The target was the HicB-like antitoxin of toxin-antitoxin system domain-containing protein from Hyphomicrobiales.

Target sequence: MHYVALMHKDPDSAYGVSFPDLPGCYSAGDTVEEATRNATEGLGAFVRWMEADGDIVPAPRPPDQIMADPALVEDRRGAVLVLIPLVRDLGSTTRINVSLDLGLLEAIDAAAKHRKQTRSAFIASAVRKELAA

Starting minibinder sequence: SDIIIIVFYETAEGQKRLDLDPAGMLGGQPLEELAERALNGSLRDKFRFADLVWRAQSAALPDAEIQAVFLDRRKR

This is the structural model for those sequences.
Amino acid sequence: MHYVALMHKDPDSAYGVSFPDLPGCYSAGDTVEEATRNATEGLGAFVRWMEADGDIVPAPRPPDQIMADPALVEDRRGAVLVLIPLVRDLGSTTRINVSLDLGLLEAIDAAAKHRKQTRSAFIASAVRKELAA
Amino acid sequence: SDIIIIVFYETAEGQKRLDLDPAGMLGGQPLEELAERALNGSLRDKFRFADLVWRAQSAALPDAEIQAVFLDRRKR
Repeated sequence: MHYVALMHKDPDSAYGVSFPDLPGCYSAGDTVEEATRNATEGLGAFVRWMEADGDIVPAPRPPDQIMADPALVEDRRGAVLVLIPLVRDLGSTTRINVSLDLGLLEAIDAAAKHRKQTRSAFIASAVRKELAA
Repeated sequence: SDIIIIVFYETAEGQKRLDLDPAGMLGGQPLEELAERALNGSLRDKFRFADLVWRAQSAALPDAEIQAVFLDRRKR
């Protein structure tokens, strides 16, 4: 599931990200990559917060509907559309026990070491990518 | 007031949230006045508010990564 976001940058400010279907939620970053990462994590946090409050989370509109919306003409001016995946989590870590093939586990640990990540960080990153596809 | 300002951030211990008190200050200006101006303004005015909050919280929480700023008028 993805939400359309509008990314923009004024000359002397951070990159800004807003979500037309989730009004009130804003993310920022000093680079496109930082703003995109913050928007991805911030979207998850914001949706989790809405659900905890008992709010209905608006369904995402596809990009063509966002581009066609006359109420967003000024908001879209000078902005880039970015698709931000909704990855749901509980906003905290928990310990779990899993059984994995030994060869797979060795490959996970080798890849994590190469990236200078813990086993847990590598697994979480890989699962987020798979769930966002 | 009915203004809600929430900062979502991440530390080594995971995602967290901070509810900002609208009666407080931001950079020597009343936070509620800044938020009111943004709520009554354009999307870019709302971004300017979020950018100010993002910068202030990044400085106040140097070990955290600020992920989102939420600004709304909501009643519970």

All structures, and all judgments of whether a mutation strengthened, weakened or preserved binding, came from computation rather than measurement.

R44H, in the binder's second helix, gave a much higher predicted affinity than the starting design. The arginine had rested against target H8, formed a salt bridge with target D10 and hydrogen-bonded to the backbone of target R77. Histidine replaced these with a hydrogen bond to D10. Elsewhere, binder W54 shifted from target A14 and G29 toward S27 and N38, and binder A12 met target K116. The shorter side chain may have let the helix settle better while still engaging D10. R44H became the baseline.

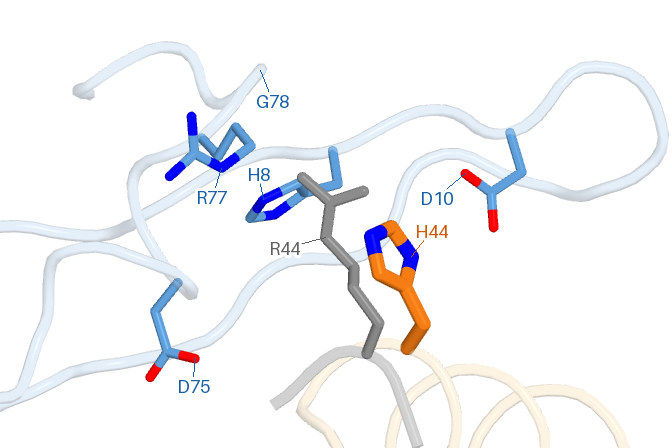
R44H is shown with target H8, D10, D75 and R77, with the old side chain in gray, the new one in orange and target residues in blue. Each close-up shows one of several predicted models, with close polar atoms joined by dashes; only those that persist from model to model count as bonds in the text.

With I66N, in the binder's third strand, the candidate was predicted to bind much more weakly than the baseline. Both side chains only grazed target N38, so direct contact did not explain the drop, although binder W54 lost N38 and binder E65 lost a salt bridge to target K129. Asparagine is more polar than isoleucine and less suited to a strand, so it may have unsettled the binder's own fold.

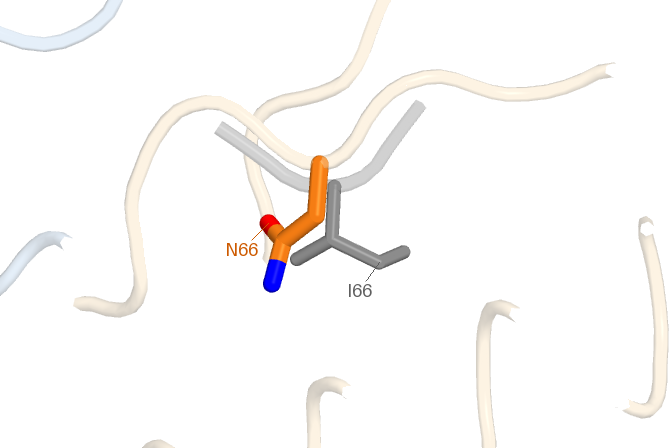
I66N is shown alone, with no target residue close enough to be drawn.

Q67I, one position along, lowered predicted affinity. The backbone hydrogen bond to target S27 and the contact with target E41 survived, and isoleucine also reached target N38. However, binder F8 came away from target F46 and W49, and binder R17 from W49. A side chain that branches next to the backbone may have shifted the strand at the expense of this aromatic patch.

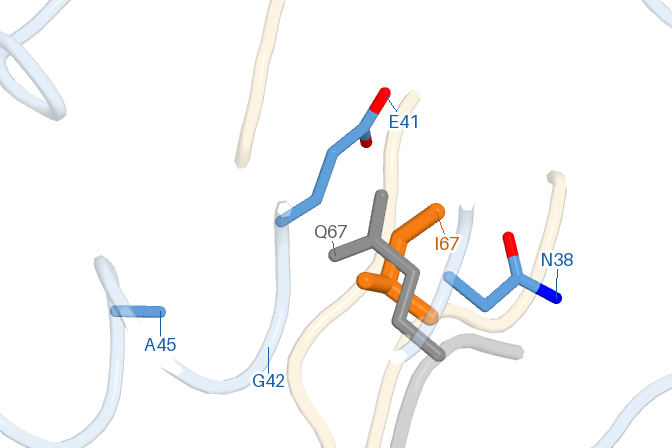
Q67I is shown beside target N38, E41, G42 and A45.

For D51P, in the binder's second helix, predicted affinity was far lower. The aspartate had made only marginal contact with target A14, yet the proline variant could not be placed reliably on the target. Proline lacks the backbone NH that a helix needs for its hydrogen bonds, so distortion of the helix was a likelier cause than the lost contact.

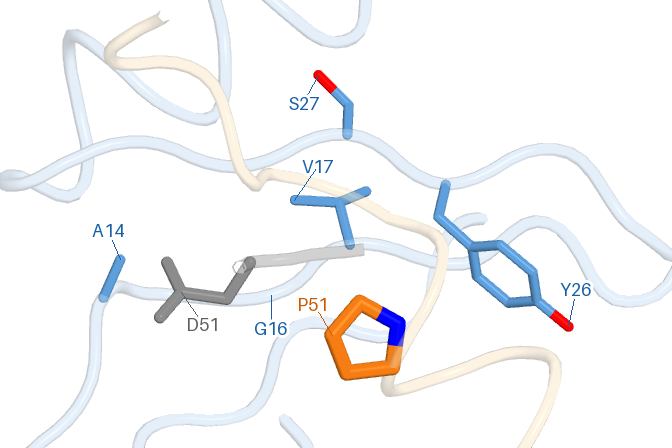
D51P is overlaid on the baseline pose, near target A14, G16, V17, Y26 and S27.

The K46L candidate was predicted to bind much more weakly. In the baseline, this lysine of the second helix lay against target Y26; with leucine, no dependable model of the complex emerged. Lysine can lay its flexible chain along an aromatic ring while leaving its charged tip in water, a combination that leucine probably could not reproduce.

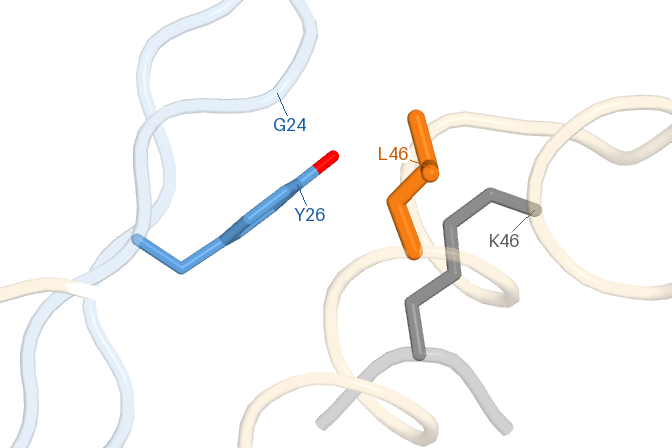
K46L is shown with target G24 and Y26.

F70V, in the binder's third strand, raised predicted affinity. Phenylalanine had contacted target G24, F46 and W49, and valine kept the aromatic partners while giving up G24. Target W49 also gained binder I4 as a neighbor and lost binder R17. Valine favors strands, and its smaller size may have let the binder's sheet fit better against the target's rings. The mutation was carried forward, making R44H+F70V the baseline.

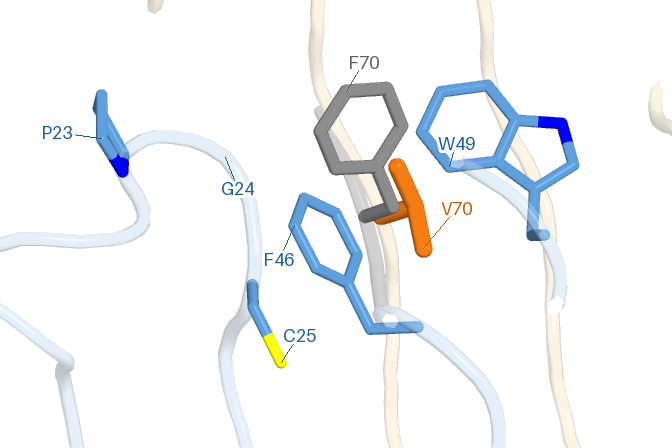
F70V is shown among target P23, G24, C25, F46 and W49.

F47I left predicted affinity about where it was. From the binder's second helix, phenylalanine had spread across target H8, G16, V17, S18 and Y26, whereas isoleucine reached only H8 and S18. New contacts may have compensated: binder D51 hydrogen-bonded to the backbone of target A14, and binder W54 met target A14 and G29. The baseline kept F47.

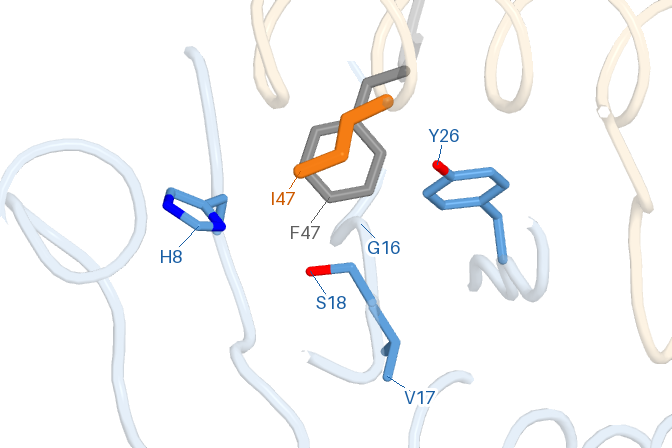
F47I is shown against target H8, G16, V17, S18 and Y26.

With Q15P, in the binder's second strand, predicted binding was essentially unchanged. Glutamine had hydrogen-bonded to target R48 and to the backbone of target E41, while proline merely brushed target T93. Those bonds apparently contributed little, as is common when water can supply similar ones. The mutation was not adopted.

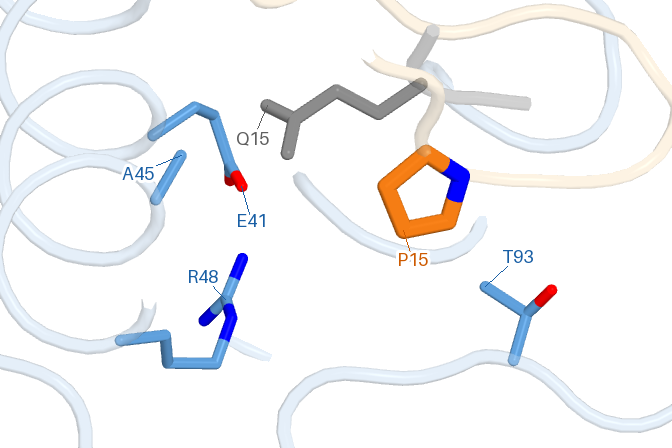
Q15P is shown with target E41, A45, R48 and T93.

L71N sharply reduced predicted affinity. This leucine in the binder's third strand had shared a backbone hydrogen bond with target G24, and the variant had no trustworthy bound arrangement. Asparagine could in principle make the same bond, so the leucine side chain probably helped hold the strand in position for pairing.

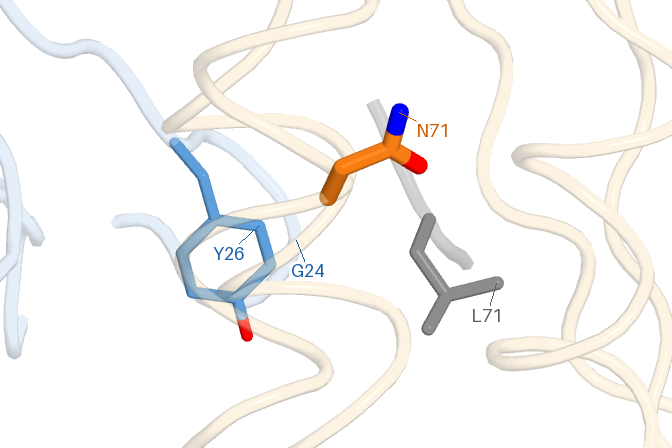
L71N is overlaid on the baseline pose, beside target G24 and Y26.

The Q67L candidate was predicted to bind about as tightly as the baseline and was not kept. Like glutamine, leucine made the backbone hydrogen bond to target S27 and leaned on target E41. Binder F8 retained its aromatic partners, unlike in Q67I, which suggested that isoleucine's shape had mattered more than its hydrophobicity, although the two were tried on different baselines.

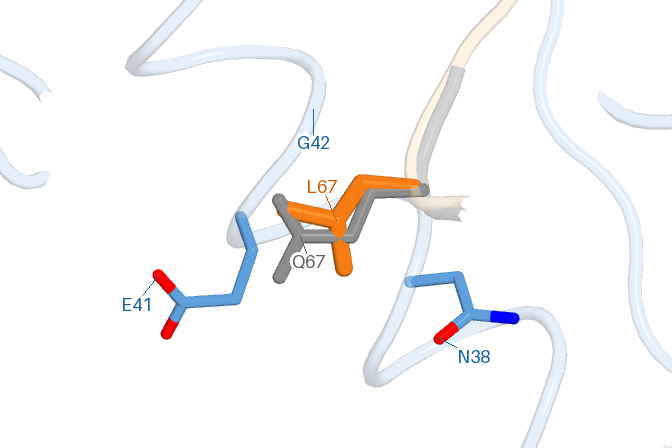
Q67L is shown next to target N38, E41 and G42.

For F8I, in the binder's first strand, predicted affinity was lower. Phenylalanine had covered target A45, F46 and W49, but isoleucine fell short of F46. Binder I4 and I6 also lost target W49, although binder R17 regained it. The larger ring seemed to organize the hydrophobic cluster on this target helix.

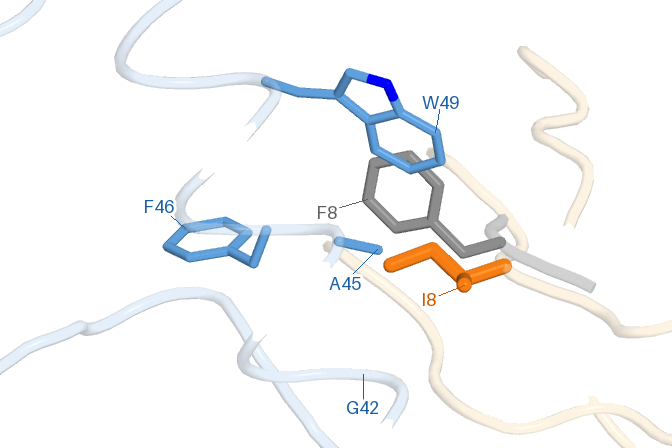
F8I is shown facing target G42, A45, F46 and W49.

Q67N made no appreciable difference to predicted affinity. Asparagine preserved the backbone hydrogen bond to target S27 and the contact with target E41, and added a hydrogen bond to target N38. The new bond may only have repaid the cost of removing water from the polar groups. Glutamine stayed in the baseline.

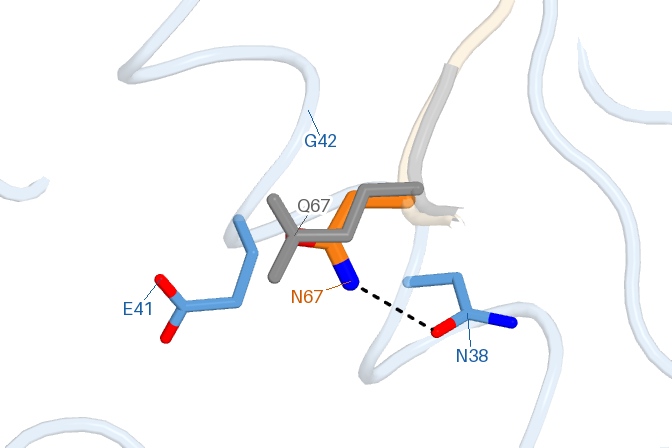
Q67N is shown with target N38, E41 and G42.

With V69S, in the binder's third strand, the candidate was predicted to bind far more weakly. The backbone hydrogen bond with target Y26 persisted, but binder I4 lost target W49 and binder F8 lost target F46, while binder L43 and F47 picked up target L6. Exchanging a hydrophobic strand former for a small polar residue may have loosened the binder's packing and changed how it sat on the target.

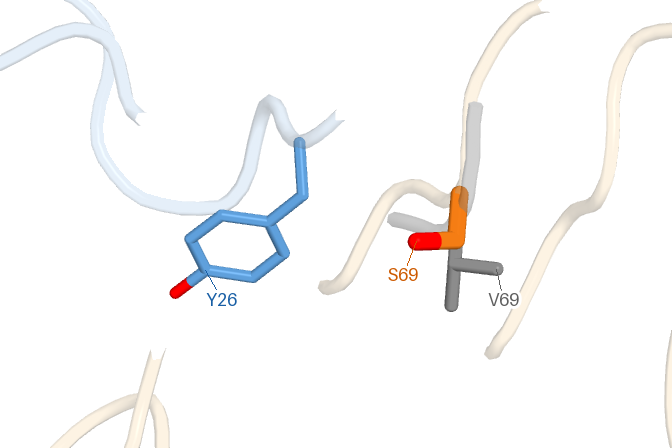
V69S is shown beside target Y26.

F8M weakened predicted binding. Methionine touched target A45, F46 and W49 just as phenylalanine had, so the identity of its partners did not explain the result. Elsewhere, binder I4 lost target W49 and binder W54 shifted. Together with F8I, this suggested that a flat, rigid ring suited the patch better than an aliphatic chain, whether branched or flexible.

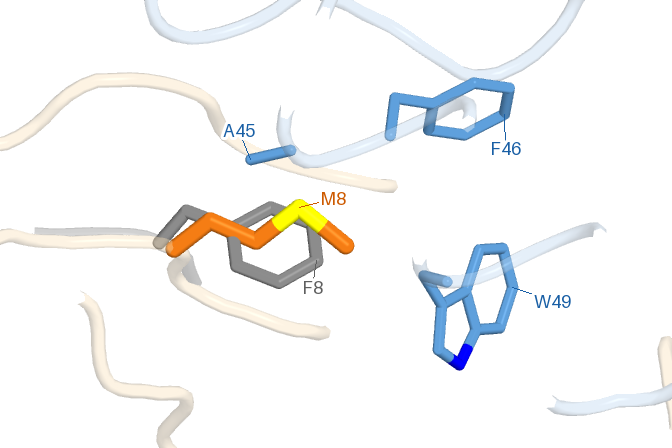
F8M is shown against target A45, F46 and W49.

D72R, in the binder's third strand, gave a predicted affinity similar to the baseline's. Aspartate had only skimmed target P23 and W49, whereas arginine lay across target G24, F46 and W49 and formed a salt bridge with target D55. The added contacts brought no clear benefit, perhaps because fixing a long, charged side chain in place has its own cost. The mutation was set aside.

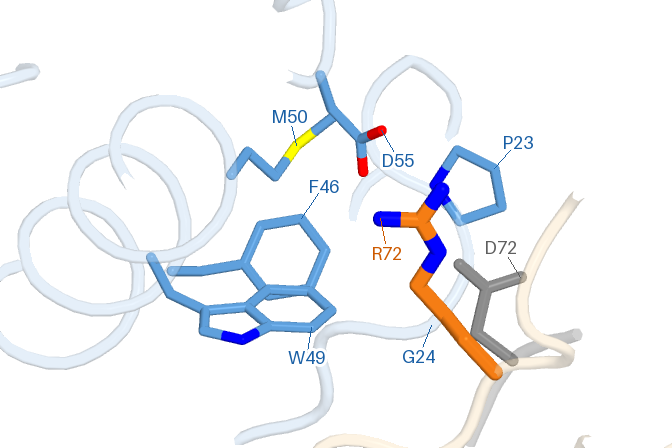
D72R is shown among target P23, G24, F46, W49, M50 and D55.

For K46D, predicted affinity was much lower. Aspartate still touched target Y26 and even hydrogen-bonded to it, but binder F47 lost Y26 and binder F8 lost target F46. The second helix also formed new contacts, including a salt bridge from binder R48 to target D10. A short, negative side chain in place of a long, positive one may have drawn the helix into a less favorable position.

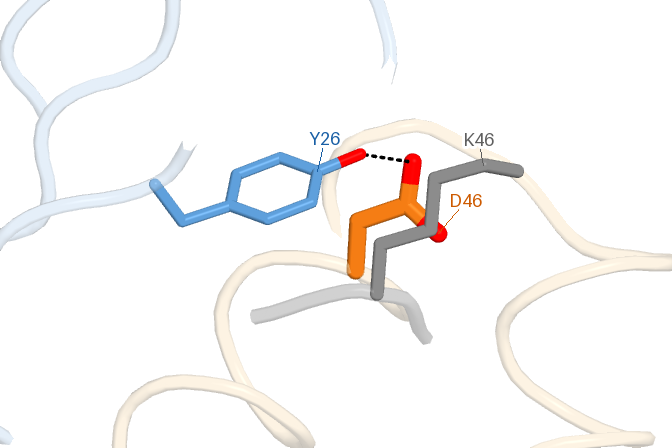
K46D is shown next to target Y26.

The Q67Y candidate was predicted to bind about as well as the baseline, which was retained. Tyrosine kept the backbone hydrogen bond to target S27 and extended its packing from target E41 to N38, G42 and A45. Meanwhile binder A68 lost G42 and binder F8 lost target F46, so gains and losses may have cancelled.

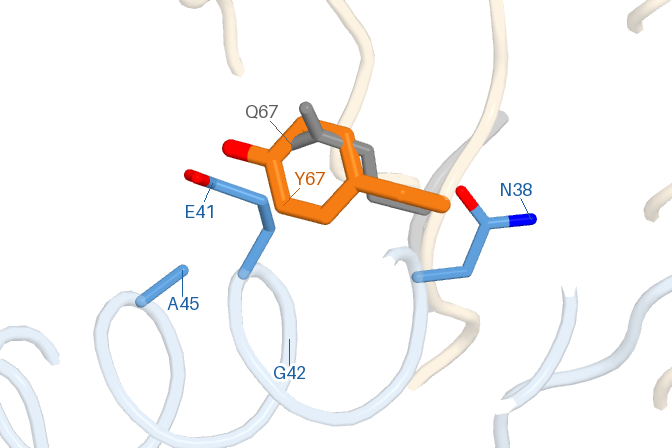
Q67Y is shown along target N38, E41, G42 and A45.

K46Y lowered predicted affinity greatly. Where lysine had rested on target Y26, a second aromatic ring yielded no reliable complex. Since leucine, aspartate and tyrosine all fared poorly, the position appeared to need lysine's slender shape, its positive charge or both.

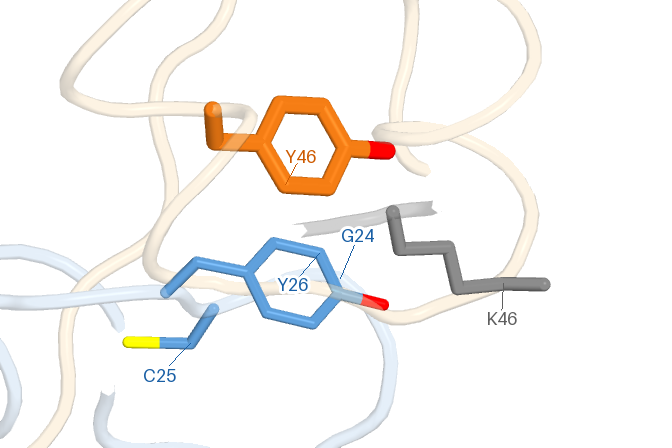
K46Y is overlaid on the baseline pose, near target G24, C25 and Y26.

The best design overall was R44H+F70V, which had a confidently modelled interface and a much higher predicted affinity than the starting design.

Final sequence: SDIIIIVFYETAEGQKRLDLDPAGMLGGQPLEELAERALNGSLHDKFRFADLVWRAQSAALPDAEIQAVVLDRRKR

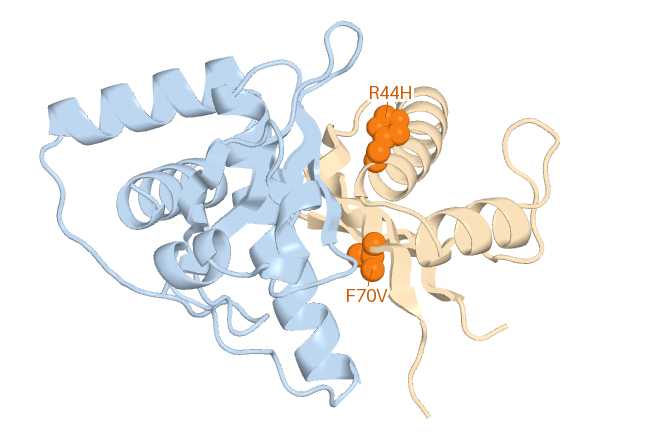
The whole final complex is shown with the target in pale blue, the binder in pale orange and the changed side chains, H44 and V70, as orange spheres.

Taken together, the predictions favored a binder that paired its third strand with the target, through backbone hydrogen bonds from binder positions 67, 69 and 71 to target S27, Y26 and G24. Along that strand they favored hydrophobic I66, V69 and L71 over small polar replacements. Against target F46 and W49, they preferred an aromatic ring at binder position 8 and a compact valine at 70, supported by binder I4 and I6. On the binder's second helix, they favored histidine over arginine at 44 and lysine at 46 against target Y26, while either phenylalanine or isoleucine served at 47.

The changes to avoid in the binder, according to the predictions, were proline at helical position 51, replacement of K46, aliphatic residues at 8, isoleucine at 67 and small polar residues at 66, 69 or 71. Position 67 was otherwise tolerant, as were 15 and 72 for the mutations tried, and extra contacts at 67 or 72 did not by themselves raise predicted affinity.